# A nanobody against an archaeal Roadblock/LAMTOR2 domain

An arginine on the first helix of this archaeal Roadblock/LAMTOR2 domain-containing protein stands out at the binding site, offering both a positive charge and a long, greasy stem. Beside it lies an exposed stretch of backbone lined with hydrophobic side chains.

Target sequence: MSELSAIRIALDELRKTEHVLDAALVSRGGMFIMGGTPKEVHRETFAAMSAIIFGAAETTSSELREHLVKVRVELAEQIVFLIGVGPKHLIAIITDLEADEEMIVQKSKGLIPKVELML

Starting nanobody: QVQLVESGGGSVQAGGSLRLSCAASGSTSSLKTTAWFRQAPGKGREGVAVIDGSPKYFDAVKGRFTISQDNAKNTLYLQMNSLKPEDTAMYYCAASEFYISLELQGVPEIYDYWGQGTQVTVSS

Predicted structure:
Amino acid sequence: MSELSAIRIALDELRKTEHVLDAALVSRGGMFIMGGTPKEVHRETFAAMSAIIFGAAETTSSELREHLVKVRVELAEQIVFLIGVGPKHLIAIITDLEADEEMIVQKSKGLIPKVELML
Amino acid sequence: QVQLVESGGGSVQAGGSLRLSCAASGSTSSLKTTAWFRQAPGKGREGVAVIDGSPKYFDAVKGRFTISQDNAKNTLYLQMNSLKPEDTAMYYCAASEFYISLELQGVPEIYDYWGQGTQVTVSS
Repeated sequence: MSELSAIRIALDELRKTEHVLDAALVSRGGMFIMGGTPKEVHRETFAAMSAIIFGAAETTSSELREHLVKVRVELAEQIVFLIGVGPKHLIAIITDLEADEEMIVQKSKGLIPKVELML
Repeated sequence: QVQLVESGGGSVQAGGSLRLSCAASGSTSSLKTTAWFRQAPGKGREGVAVIDGSPKYFDAVKGRFTISQDNAKNTLYLQMNSLKPEDTAMYYCAASEFYISLELQGVPEIYDYWGQGTQVTVSS
């Protein structure tokens, strides 16, 4: 099984988790790699804006001398989680309001070894 | 959960045309990216054309092949015009439940579902 297949399978498992609506792998430079996005959203713009939000959050956490765990963008009916997966990538996860945040963070971190081997 | 079946392959002389069909069944509404791949004898599987809302083509077929889909029939098509002997290959339909960046769209390992293939033979 190639590392690309392993990343695809792990993203699919995350996307199929209860209350998860979609998930996308994004480079920290803001490039869409693979996955899904919220409906009616231009995926390149979503990837770019996700990386900007995540980078600002990392800068804030560095100023506070803390390690960033996740960014949580709470909307009226959805949450967008941004979680770093290695030095070059992040994952954007779109959920309804009832999602299990700890499970999402744990599953997202499972991608780190797969992404580091491939990308 | 998704099944793909290709048809429409056959033998033609160089310069001829063929139209391939790929019928999809099952949970087809989950599919985001569909594609045609091909494999010539002794070679690896290579991308031909991809559609993820808009069509994209690999260099070897640009201007000659057209990918399209009919969502009402859950069918993906490949219109192949101006065929060359170099187009001789087994043609495969593939699909993914993800959108895929351009750099990865030609990588077979990214696709979840595959058909069994249909043979296209182009004689001189």

All structures and outcomes here are computed, and no experiment backs them. Numbering is sequential along each chain, with no antibody scheme. Every swap is in the binder, in CDR3 unless noted, and is judged against the working design, the best so far.

## Around target F32 and D22

The first trial is Y99S. Binder Y99 rests against target F32 and R43 and shares a backbone hydrogen bond with G35. The swap yields a binder predicted to grip less firmly, so Y99 stays. Serine keeps those contacts and even hydrogen-bonds to R43, but presumably covers less surface than the ring.

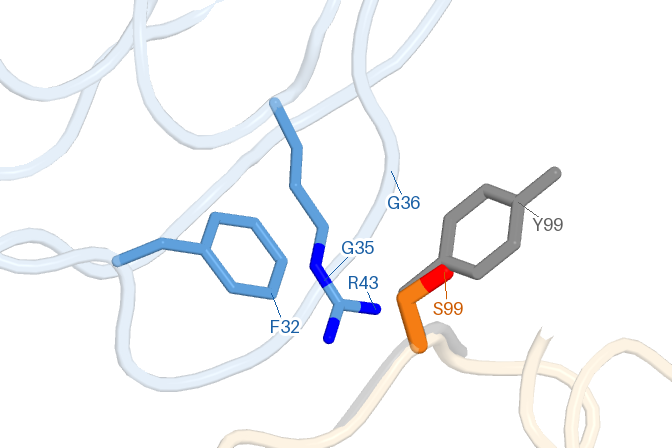
Y99S beside target F32, G35 and R43, with the old side chain gray, the new one orange and target residues blue. Throughout, dashed lines are the polar contacts of just the one model drawn; some don't hold up in repeat predictions, and the text doesn't count them.

Next is K32R in CDR1, where the lysine has no lasting contact with the target. In this variant the modelled hold is stronger, and it becomes the working design. Binder R32 forms a salt bridge with target D22, and binder E109 settles against target S5. Arginine's longer reach and broad charged tip probably make D22 accessible.

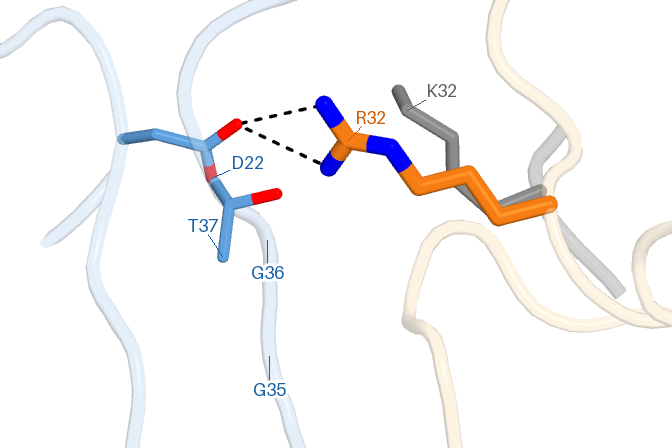
K32R with target D22, G35, G36 and T37.

## The hydrophobic patch and its borders

I110L changes a residue that sits on target L4 and M34 and hydrogen-bonds to R8 through its backbone. Relative to the working design, it is predicted to bind better and is kept. Leucine gives up that bond but adds side-chain contact with R8, while binder F98 reaches target M34. Snugger packing may explain the gain.

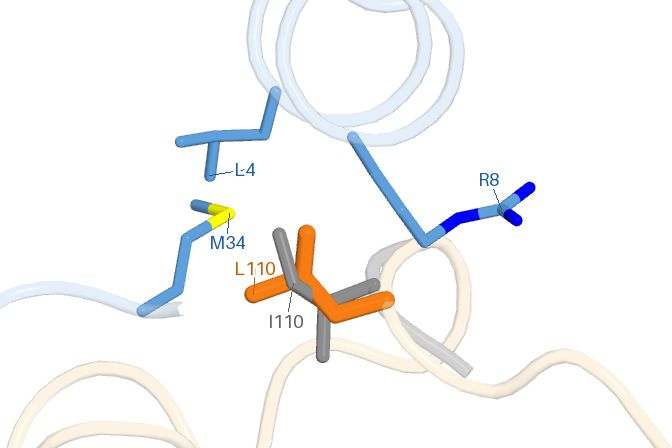
I110L among target L4, R8 and M34.

Y99R again replaces the ring lying on target F32 and R43. The computed interface is far worse, and the swap is dropped. Arginine keeps the contacts and adds a hydrogen bond to target T37, but binder F98 loses target M34. A flexible cation is probably a poor substitute for a ring next to R43.

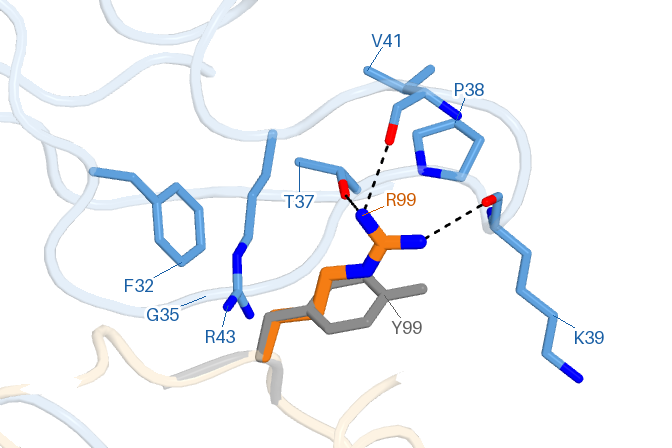
Y99R near target F32, G35, T37 and R43.

L104V, Y111F and D112K come together. Binder L104 contacts target L4, Y111 only grazes target R8, and D112 forms a salt bridge with that arginine. The prediction: a much worse binder, so none is kept. V104 leaves L4, and F111 remains peripheral. K112 pairs with target D12 but lies against R8 and near K16, both positive. Charge reversal and lost packing are plausible causes that this trial cannot separate.

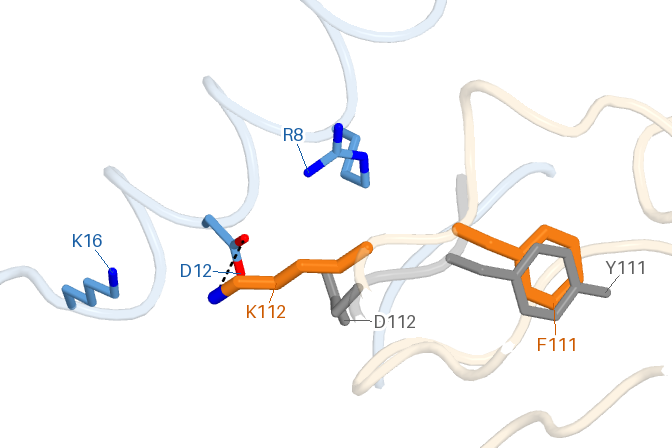
D112K and Y111F with target R8, D12 and K16.

Another trial combines E97F, Y99R and I100L. Binder E97 pairs with target R15, Y99 covers F32 and R43, and I100 brushes F32, I33 and M34. The set appears very detrimental to predicted binding and is discarded. F97 hardly reaches R15, and R99 puts its charge near R43, although L100's backbone hydrogen-bonds to that residue. Y99R is costly alone, so the other two swaps are hard to judge.

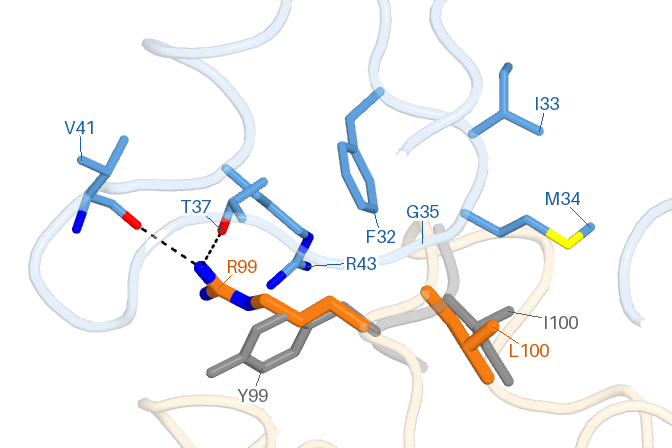
Y99R and I100L with target F32, I33, M34 and R43.

Then come I100F, L110I and D112E. Binder I100 only skims the target's F32 to M34 stretch, L110 sits on L4, R8 and M34, and D112 pairs with R8. The trio yields a binder expected to grip more firmly, and all three carry forward. F100 lies on M34, the restored I110 keeps all three contacts and regains its backbone bond, and E112 both leans on R8 and pairs with it.

Elsewhere, binder E97 gains a salt bridge to target K16 and binder L104 reaches target I33, while two hydrogen bonds and binder V107's contact with target L4 disappear. Fuller coverage of M34 and R8 may outweigh those losses, but no single swap can take the credit.

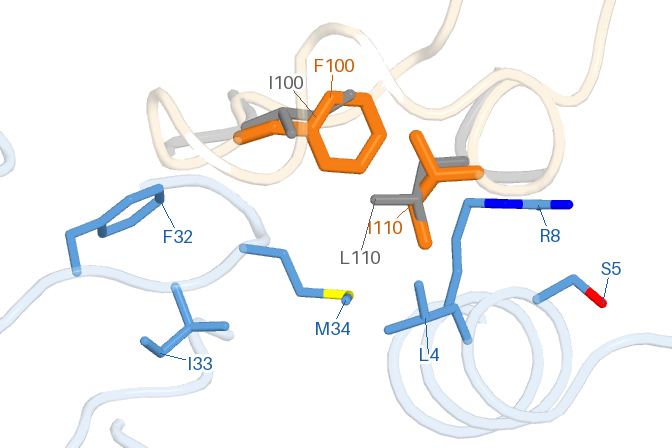
L110I and I100F with target L4, R8, I33 and M34.

## The charged helix face and its neighbours

E97A, Y99R and E109D alter binder residues that respectively pair with target R15 and K16, cover F32 and R43, and touch S2. In this variant the predicted hold is far weaker, and the working design stands. A97 loses both salt bridges, R99 crowds R43 with like charge, and D109 still touches S2. Binder R32 also lets go of target D22. Poorer charge matching is a likely contributor.

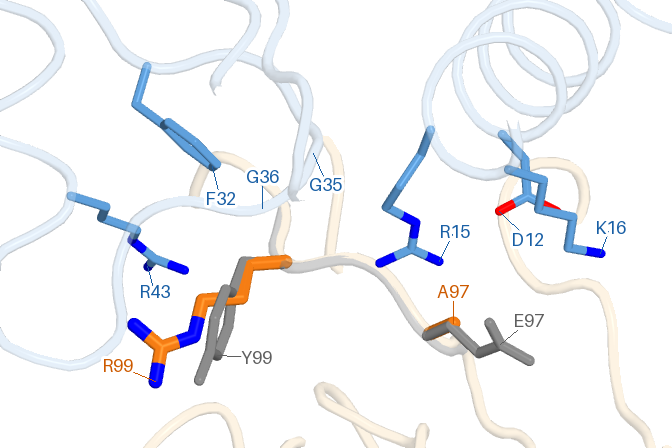
Y99R and E97A with target R15, K16, F32 and R43.

E97W tests that glutamate alone, which lies near target D12 as well as bridging R15 and K16. The model suggests it probably binds worse, so E97 stays. Tryptophan lies on R15 without either salt bridge, and binder F98 loses target R15 and M34. An acid seems to suit this spot despite D12.

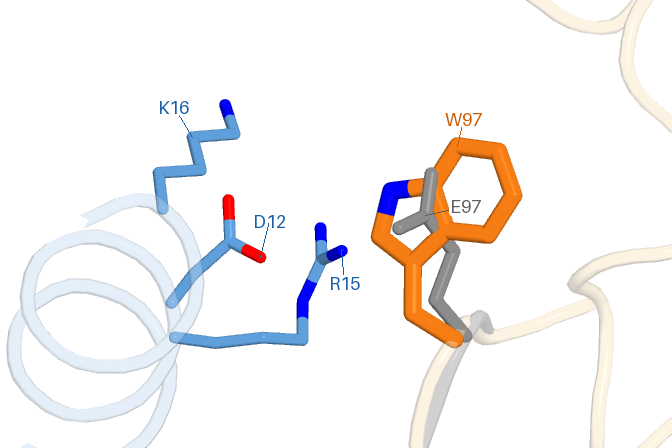
E97W facing target D12, R15 and K16.

F100W enlarges the ring resting on target M34. Its computed interface falls far below the working design's, and it is dropped. Tryptophan keeps M34 and adds target R8, but binder E97 loses target K16 and binder L104 loses target I33. The extra bulk may push the loop out of position.

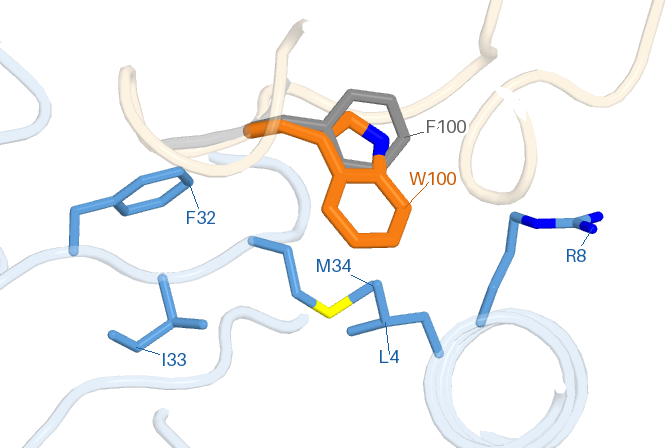
F100W with target L4, R8, I33 and M34.

Y111S removes a ring that only grazes target R8. The prediction: a weaker binder, so Y111 remains. Serine grazes R8 too, so direct contacts do not explain this. Binder R32, E97 and F98 lose target D22, K16 and M34 respectively, hinting that the tyrosine supports the binder's loops.

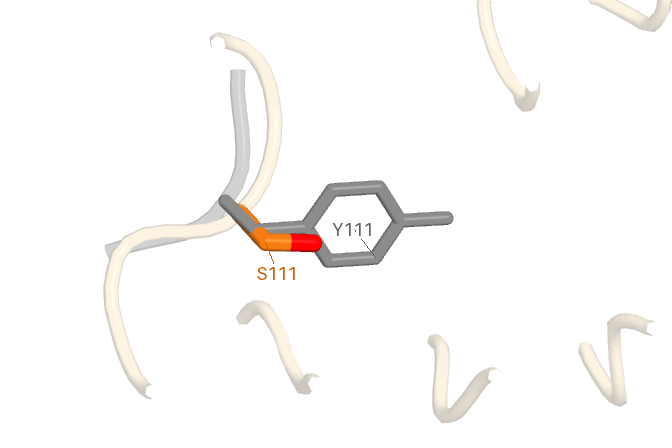
Y111S, with no target residue close enough to draw.

E97D, Y99D and L104K replace the binder's acid at target R15 and K16, its ring at F32 and R43, and its leucine on L4 and I33. Together they appear strongly detrimental to modelled binding, and none is kept. D99 gains a salt bridge to R43, but the shorter D97 loses both of its own and K104 loses I33. The new pair apparently cannot offset the combined losses.

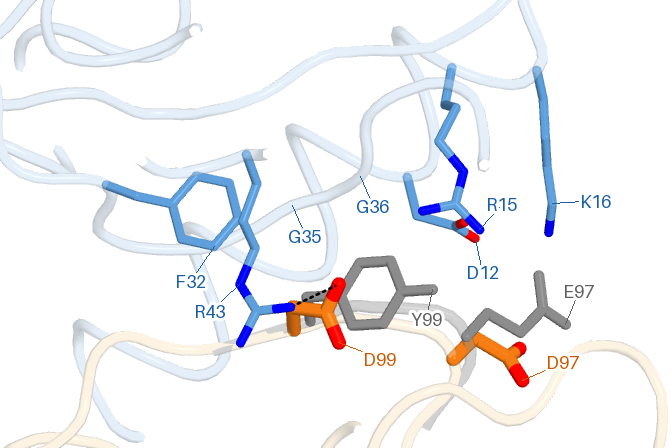
Y99D and E97D with target R15, K16, F32 and R43.

## Between the helix and M34, toward the target's N-terminus

F98L shrinks a ring nestled among target R8, L11, D12, R15, M34 and G35. It yields a binder predicted to grip less firmly, so F98 stays. Leucine misses D12 and M34, and binder E97 loses its bridge to target R15. The ring probably fills this hollow more completely.

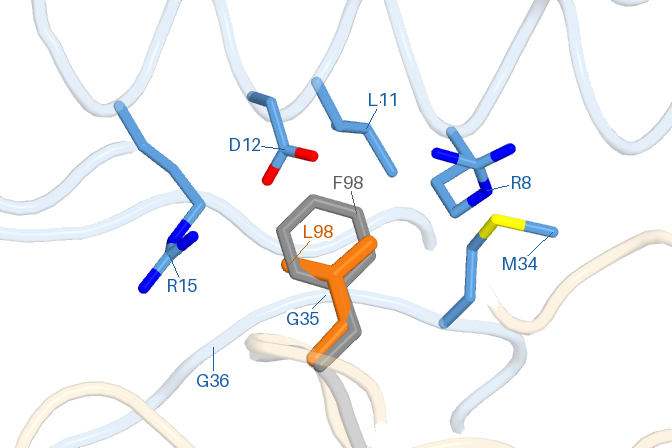
F98L among target R8, L11, D12, R15 and M34.

E109Y changes a residue that touches target S2. In this variant the expected hold is weaker, and E109 is retained. Tyrosine moves onto target L4, with a backbone hydrogen bond to S5, but binder E97 loses target K16, F98 loses M34, and E112 no longer leans on R8. The local gain may come at the expense of the loop's overall fit.

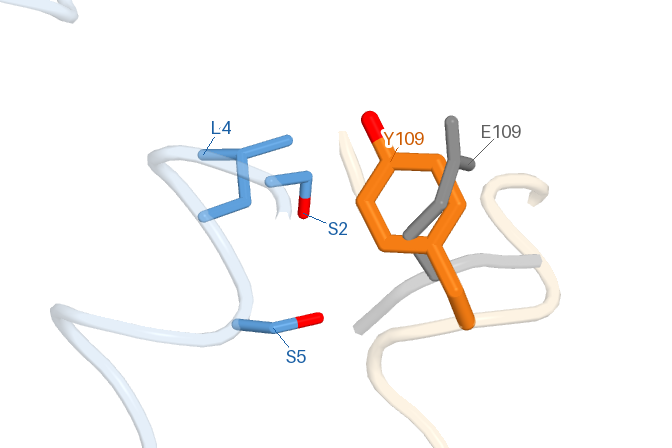
E109Y beside target S2, L4 and S5.

I110W puts a large ring where isoleucine meets target L4, R8 and M34. Relative to the working design, it is predicted to bind worse and is dropped. Tryptophan keeps those contacts and adds target I7, but binder L104 leaves target L4 and binder E112 loses its salt bridge to R8. It probably crowds its neighbours.

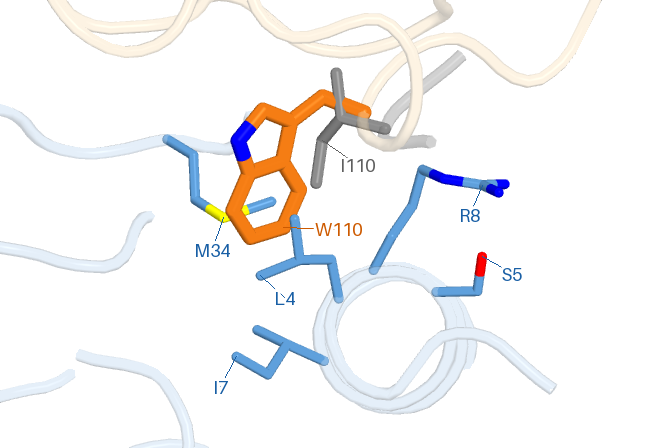
I110W with target L4, I7, R8 and M34.

## The whole interface

The best design overall carries K32R, I100F and D112E, with position 110 back at isoleucine. Its modelled interface is confident and far better than the starting one.

Final nanobody: QVQLVESGGGSVQAGGSLRLSCAASGSTSSLRTTAWFRQAPGKGREGVAVIDGSPKYFDAVKGRFTISQDNAKNTLYLQMNSLKPEDTAMYYCAASEFYFSLELQGVPEIYEYWGQGTQVTVSS

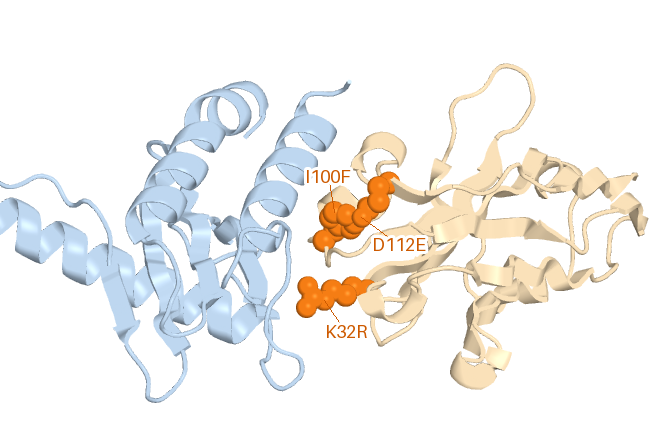
The final complex, with the target pale blue, the binder pale orange and side chains that differ from the start as orange spheres.

The predictions favor a hydrophobic CDR3 core: phenylalanine at binder 98 between the target's helix and M34, tyrosine at 99 over F32 and R43, phenylalanine at 100 on M34, and medium aliphatic side chains at 104 and 110 around L4. Backbone hydrogen bonds from binder 99 and 101 to target G35 and I33 align the loop.

Around that core they favor matched charges: binder R32 with target D22, E97 with R15 and K16, E112 with R8, and the untested D52 with R43. They also prefer keeping binder E109 and Y111, despite their sparse contacts. They disfavor shrinking the rings at 98 and 99, a positive charge at 99, and tryptophan at 97, 100 or 110. Be wary of any new contact that costs established ones nearby.